Changes to a minibinder and their predicted effects on binding

The target is the Activator of Hsp90 ATPase homologue 1/2-like C-terminal domain-containing protein from Rhodococcus.

Target sequence: MDASSSITRTVVVNAPRSAVWAAITDPDKISQWFGQRTSLDLSVGGKAAFTWDEHGTARAVVTEVDEPNTFGFRWAADMDADPVIGNSTLVRFTLSEHASGTELTVVETGFDTLDRDVADQKRAREGNVQGWHAELDELVAYLHGVKA

Starting binder sequence: NFMFLRALQKAYRRNPGDARDLARQHLAYTGIDDDRITAYDDPTAVLNDDGTVTVDVRVTLNDGDVRDFRFIFPLR

In silico complex, binder last:
Amino acid sequence: MDASSSITRTVVVNAPRSAVWAAITDPDKISQWFGQRTSLDLSVGGKAAFTWDEHGTARAVVTEVDEPNTFGFRWAADMDADPVIGNSTLVRFTLSEHASGTELTVVETGFDTLDRDVADQKRAREGNVQGWHAELDELVAYLHGVKA
Amino acid sequence: NFMFLRALQKAYRRNPGDARDLARQHLAYTGIDDDRITAYDDPTAVLNDDGTVTVDVRVTLNDGDVRDFRFIFPLR
Repeated sequence: MDASSSITRTVVVNAPRSAVWAAITDPDKISQWFGQRTSLDLSVGGKAAFTWDEHGTARAVVTEVDEPNTFGFRWAADMDADPVIGNSTLVRFTLSEHASGTELTVVETGFDTLDRDVADQKRAREGNVQGWHAELDELVAYLHGVKA
Repeated sequence: NFMFLRALQKAYRRNPGDARDLARQHLAYTGIDDDRITAYDDPTAVLNDDGTVTVDVRVTLNDGDVRDFRFIFPLR
């Protein structure tokens, strides 16, 4: 998978790993940095839905749960669609120890599997590069404002 | 792409110039392989009466056509 088909972004949060884990897996906490409403069945094969009122619902299926280290899901590239191969990408959050707290890395892969031409695959990837930058800044701000 | 609109919203909250720059840069980068496009100009950001922000980038095509690429997102 080359860089044009994947995203990797890392942030360091001054919070314990358990707090970061809760922020990315507890629906009420997810909704503080990632959309306005979340439902999540936190088990492999479980369904997730992240809703932004002005954009719709990003639907996902959980692919990986290794608490408190790894949380992964496959989500549809288009709002309100069920994720299948051809319309979806794979997201993985990984948490590790850091001298200043917790290192969180998001990896998203599979933009080159979307059923659209290469230019549109590139646009999807680049939009999500910018979006993860923005959303992870929200996550960091959320966690720094909450003394868990 | 809602993820990009979220990025624009955050940029605008810092200042309107950041949103204009981000929109222009995004279009230029994602259009680098589209040889129909010759220019990306005059990005604008306007706060509408309904609380949304409109960001436009003027795109010039190789046949002389000029179009606006438009992004709309809530200020909040």

All structures and binding effects described here are inferred by computation rather than measured.

1. A variant should bind at least as well as the template, meaning the best design so far, here the starting binder. Does M3K/K10Q clear that bar? Prediction: No, it falls far short. In the template, Met3 on the first helix nestles among target Trp75, Asn128, Gly131 and Trp132, while binder Lys10 forms a salt bridge with target Glu138. The variant cannot be placed reliably on the target. Burying a charge beside the tryptophans is a plausible cost, but the two changes are not tested separately.

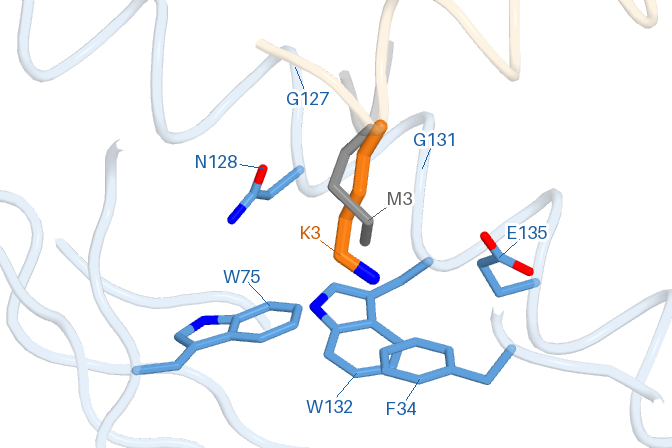
M3K is shown with the old side chain in gray, the new one in orange and target residues, including Trp75, Asn128 and Trp132, in blue. Only one of the repeated predictions is pictured each time, with dashes for its possible hydrogen bonds; a bond that most other predictions lack is treated as absent in the text.

2. What does L22V do to affinity for the target? Prediction: It lowers it. Leu22, on the binder's second helix, rests against target Gln130. The shorter, beta-branched valine may reach less well or favor the helix less, though the variant has no dependable bound model to check.

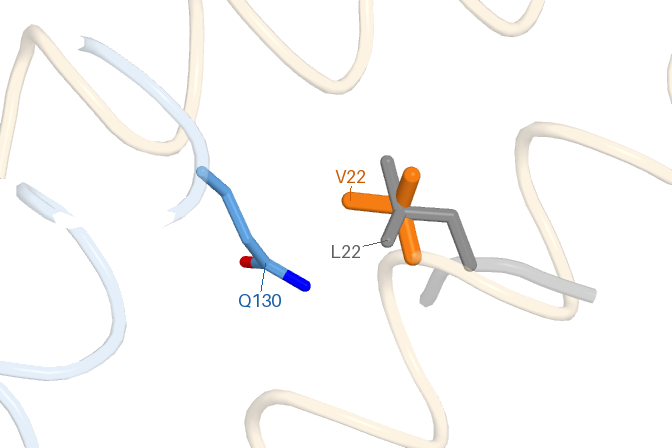
L22V is shown beside target Gln130.

3. Is the K10E variant a stronger binder than the template, or a weaker one? Prediction: Neither; it binds about equally. Binder Glu10 still touches target Ala134, but loses the salt bridge to Glu138 and sits near the like charge of Asp137. Binder Arg6 now pairs with target Glu138, which may compensate. The template keeps Lys10.

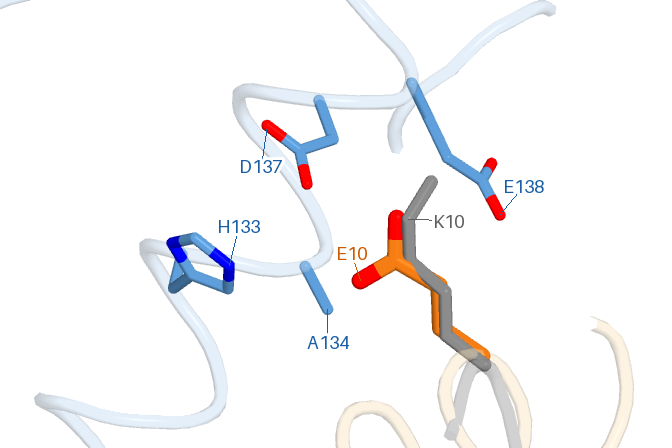
K10E is shown with target Ala134, Asp137 and Glu138.

4. Is A7T likely to hurt the interaction? Prediction: Yes, it likely hurts it badly. Ala7, on the binder's first helix, lies against target Gln130, and with threonine no convincing complex emerges. There may be too little room for a branched side chain, and threonine also suits helices less well than alanine.

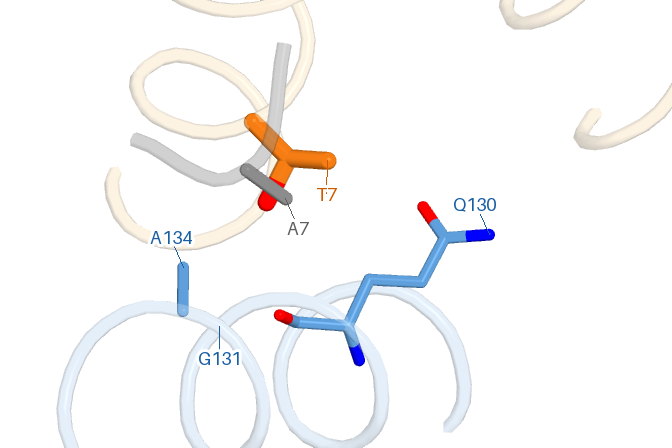
A7T is shown with target Gln130, Gly131 and Ala134.

5. Is L5E a help, a hindrance, or neither for binding? Prediction: Neither, really. Glu5 on the binder's first helix leans on target His55 as leucine did, suggesting that this contact need not be hydrophobic in this template. The change is not carried forward.

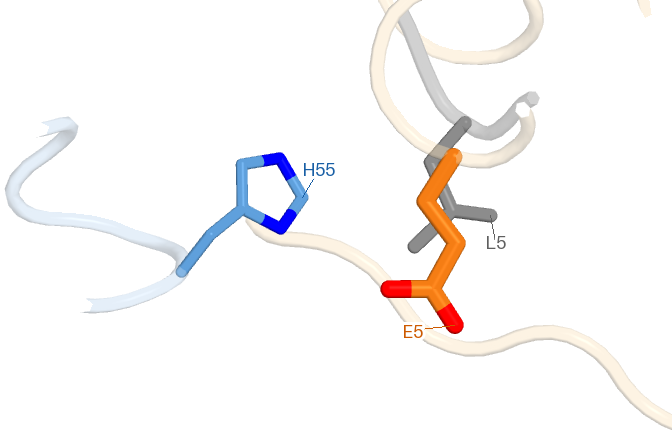
L5E is shown beside target His55.

6. Does M3Q/L22Y bind at least as well as the template? Prediction: No, it is much weaker. The changes put a polar amide where binder Met3 meets target Trp75 and Trp132, and a bulky ring where binder Leu22 meets target Gln130. Either could be responsible, and the variant's position on the target is uncertain.

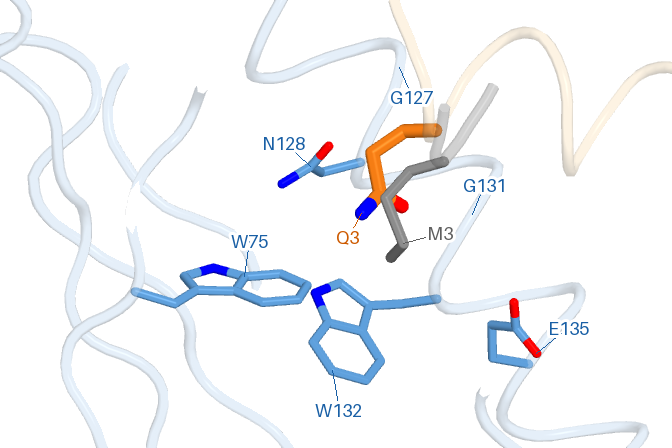
M3Q is shown near target Trp75, Asn128 and Trp132, with the variant laid onto the template's pose.

7. How does F2I affect affinity? Prediction: It raises it. At the start of the binder's first helix, Ile2 retains phenylalanine's contacts with target Trp52, His55 and Met79 but gives up Trp75. Binder Met3 gains contact with target Phe34 and Glu135, and binder Arg6 also settles against that glutamate. The smaller hydrophobic side chain may let the helix seat more snugly. This variant becomes the template.

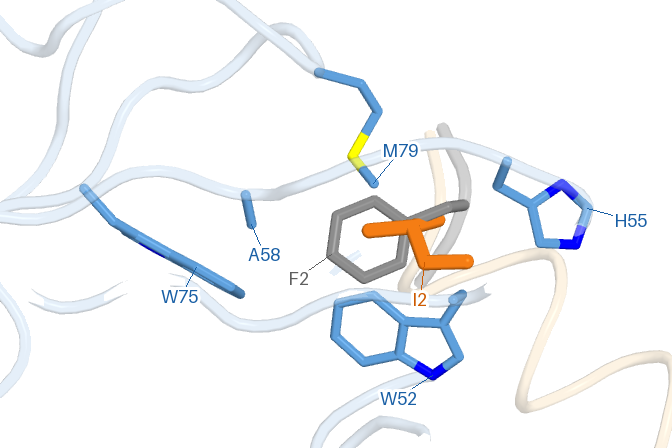
F2I is shown with target Trp52, His55, Trp75 and Met79.

8. Which better describes Q25M/T30I, stronger than the template or weaker? Prediction: A much stronger binder. On the binder's second helix, Gln25 has no lasting target contact, whereas Met25 lies against target Gln130 and makes a backbone hydrogen bond to it. Binder Thr30 contacts target Arg123 and Glu126, while Ile30 only grazes Arg123. Binder Ala28, Tyr29 and Lys10 gain packing against target Glu126, Arg123 and Glu138, respectively. Salt bridges from binder Arg6 to target Glu135 and from binder Lys10 to target Asp137 are lost. A better fit of the second helix may outweigh those losses, though neither change can be credited alone. Both enter the template.

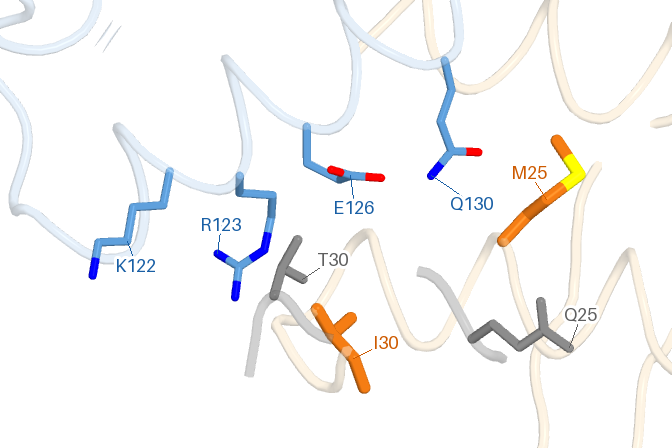
Q25M/T30I is shown with target Arg123, Glu126 and Gln130.

9. Should M3F be expected to harm binding? Prediction: Yes, severely. Binder Phe3 touches the same target residues as methionine (Phe34, Trp75, Asn128, Gly131 and Trp132), plus Glu135. Elsewhere, binder Asp33 comes near the like charge of target Glu126. Lost contacts do not explain the drop; perhaps the rigid ring fits this pocket less comfortably than a flexible chain.

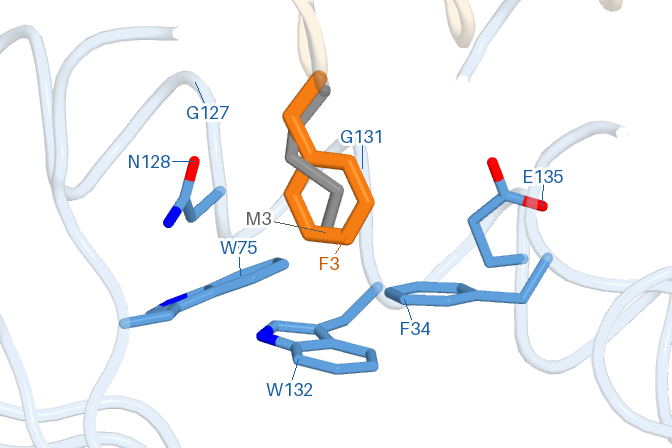
M3F is shown with target Phe34, Trp75, Trp132 and Glu135.

10. What is the verdict on M25I: help, hindrance, or neither? Prediction: A major hindrance. Binder Ile25 still touches target Gln130, but the backbone hydrogen bond disappears. Binder Phe4 also loses that glutamine, while binder Leu5 gains target His55. Hydrophobicity alone seems insufficient at position 25, where branching near the backbone may disturb the fit.

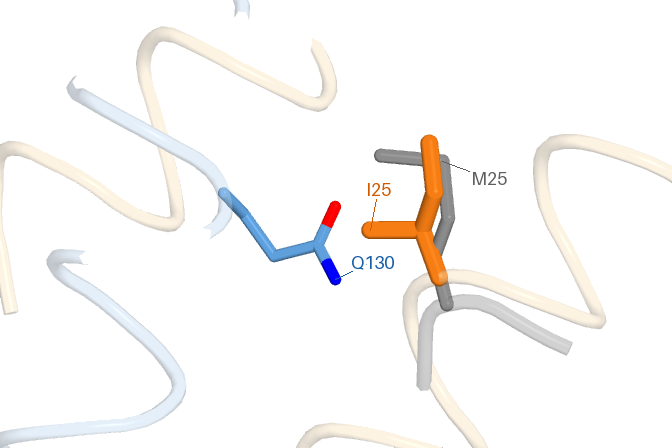
M25I is shown beside target Gln130.

11. Does L5E, made on the current template, at least match it in binding? Prediction: No, it falls far below. Binder Leu5 only brushes target His55, yet replacing it leaves no reliable bound arrangement. So light a contact does not explain the loss. The same change is neutral in variant 5, before F2I and Q25M/T30I, so its effect appears to depend on the rest of the binder.

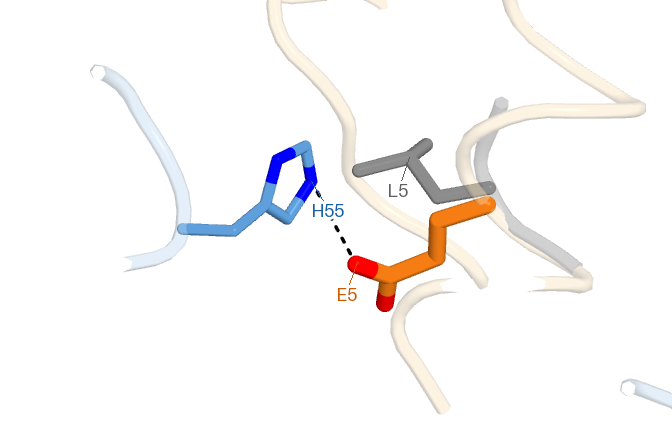
L5E is shown next to target His55.

12. What happens to affinity with I2F/M3L? Prediction: It drops sharply. Binder Phe2 regains target Trp75. Binder Leu3 touches target Trp75, Asn128 and Glu135, but lacks methionine's contacts with Phe34, Gly131 and Trp132. Binder Leu5 and Arg6 gain target His55, and Arg6 recovers its salt bridge to target Glu135. Leucine may fill the pocket poorly, but the variant also undoes the favorable F2I, so the blame cannot be assigned.

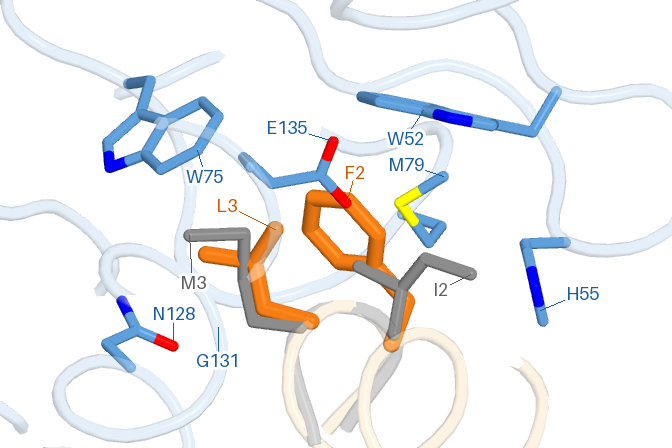
I2F/M3L is shown with target Trp52, His55, Trp75 and Asn128.

13. Does M25H make a stronger or a weaker binder than the template? Prediction: A far weaker one. Unlike Met25 with target Gln130, binder His25 finds no consistent partner. Binder Ala28 loses target Glu126, and binder Tyr29 loses target Arg123 and Gly127. Gains between binder His26 and target Glu126, and between binder Arg6 and target Glu135, do not make up for this. Methionine may help hold this whole stretch of helix against the target.

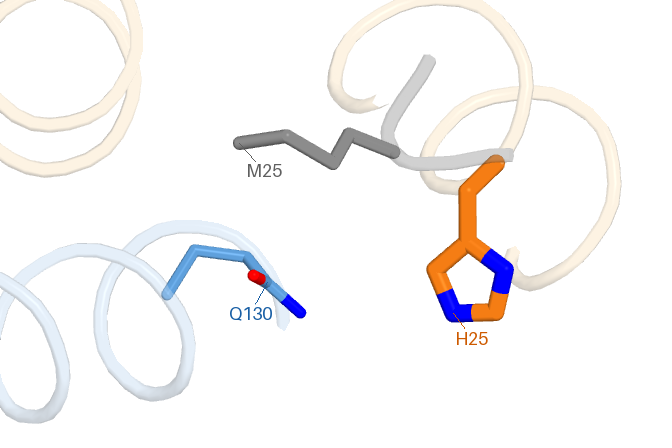
M25H is shown beside target Gln130.

14. Is M25S/Y29Q likely to damage the interaction? Prediction: Yes, greatly. In the template, Met25 rests on target Gln130, and Tyr29 on target Arg123 and Gly127. Smaller, polar replacements probably remove much of that packing surface. The complex is too uncertain to show which change matters more.

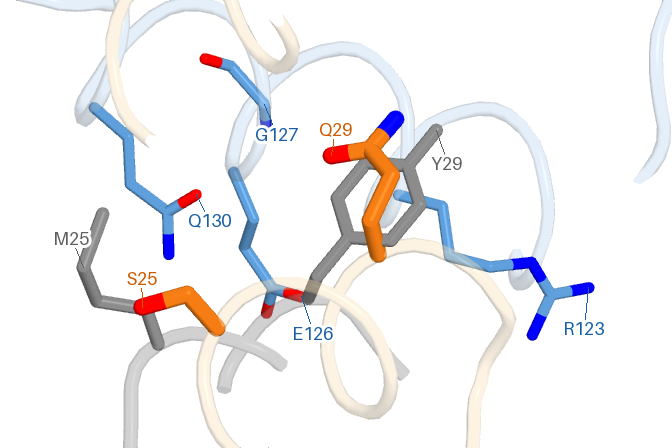
M25S/Y29Q is shown with target Arg123, Gly127 and Gln130.

15. Does M3L/R76K help binding, hinder it, or do neither? Prediction: It hinders it severely. The variant yields no trustworthy bound model. The binder's terminal Arg76 only skims target Glu54 and His55, and lysine keeps its charge, whereas binder Met3 fills the target's aromatic pocket. M3L is therefore the likelier cause, consistent with variant 12, although it is not isolated in either.

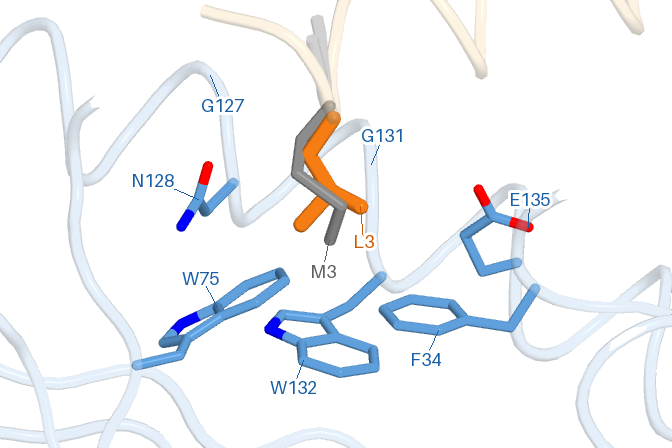
M3L is shown with target Phe34, Trp75 and Trp132.

16. Is K10Y at least as good a binder as the template? Prediction: Yes, and it surpasses it. Binder Lys10 touches target Glu138, while Tyr10 spreads across target Ala134, Asp137 and Glu138 and hydrogen bonds to Asp137. Binder Leu5 gains target His55, and binder Arg6 pairs with target Glu135 again. A broad ring tipped with a hydroxyl seems to suit this acidic patch better than a positive charge, which fits the indifference to charge reversal in variant 3. Tyr10 joins the template.

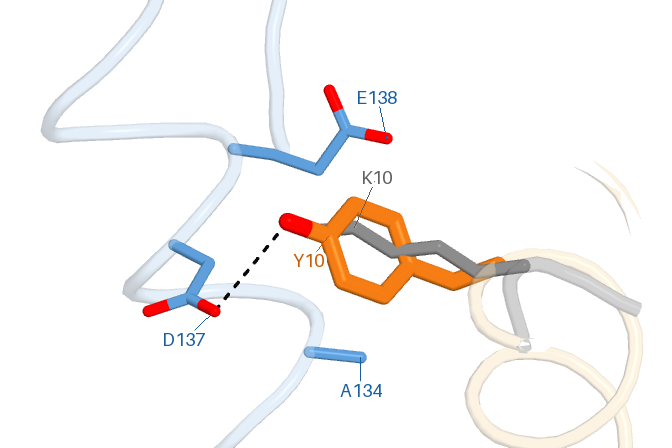
K10Y is shown with target Ala134, Asp137 and Glu138.

17. What does I30F do to affinity? Prediction: It lowers it steeply. Binder Ile30 makes only glancing contact with target Arg123, and the phenylalanine variant cannot be positioned with confidence. The larger ring might crowd the target or the binder's own fold, but the contacts do not settle this.

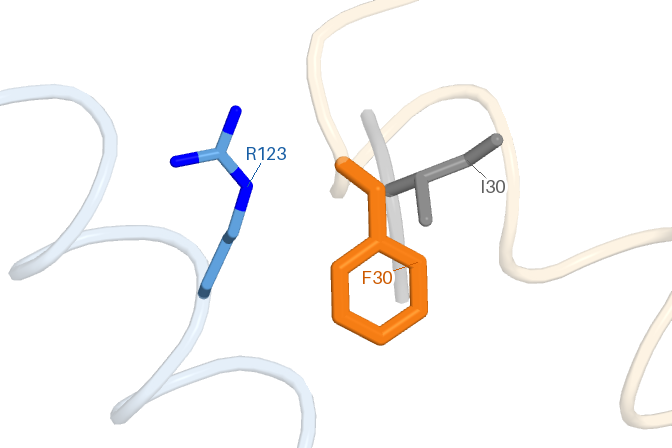
I30F is shown beside target Arg123.

18. Is A7E/Y29D better described as a stronger binder or a weaker one? Prediction: A much weaker one. Glutamate adds bulk and charge where binder Ala7 meets target Gln130. Aspartate removes the binder's ring from target Arg123 and Gly127 and may be repelled by nearby Glu126. Either could contribute, and no clear bound arrangement emerges. The template stays as it is.

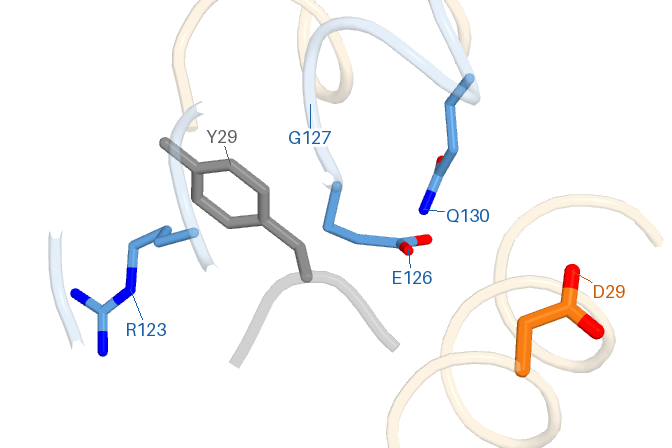
Y29D is shown near target Arg123, Glu126 and Gly127, with the variant laid onto the template's pose.

The best design overall is variant 16, which carries F2I/K10Y/Q25M/T30I. It is predicted to bind far better than the starting binder, with a confidently modelled interface.

Final binder sequence: NIMFLRALQYAYRRNPGDARDLARMHLAYIGIDDDRITAYDDPTAVLNDDGTVTVDVRVTLNDGDVRDFRFIFPLR

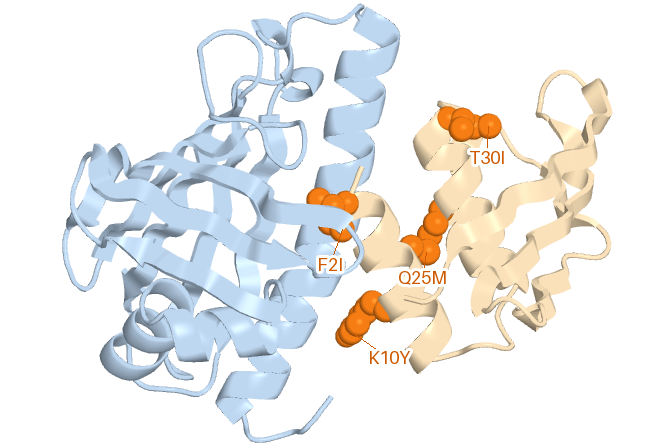
The final complex is shown with the target in pale blue, the binder in pale orange and the side chains of F2I/K10Y/Q25M/T30I as orange spheres.

The predictions favor a binder that presents two helices with closely fitted side chains. On the first, they favor flexible Met3 in the target pocket lined by Phe34, Trp75 and Trp132, and a medium-sized hydrophobic Ile2 against target Trp52, His55 and Met79. They also favor small Ala7 beside target Gln130 and a hydrogen-bonding ring, Tyr10, at target Asp137. On the second helix, they favor unbranched Met25 at target Gln130, introduced together with Ile30, and retain Tyr29 against target Arg123 and Gly127.

In the binder, the predictions argue against phenylalanine at 3 or 30, threonine at 7, valine at 22, isoleucine or histidine at 25, and glutamate at 5 once Ile2, Met25 and Ile30 are present. Lysine, glutamine or leucine at 3 and smaller polar residues at 29 also look unfavorable, though they appear only in paired changes. Salt bridges come and go without tracking predicted affinity, so side-chain shape appears to be the better guide for this target.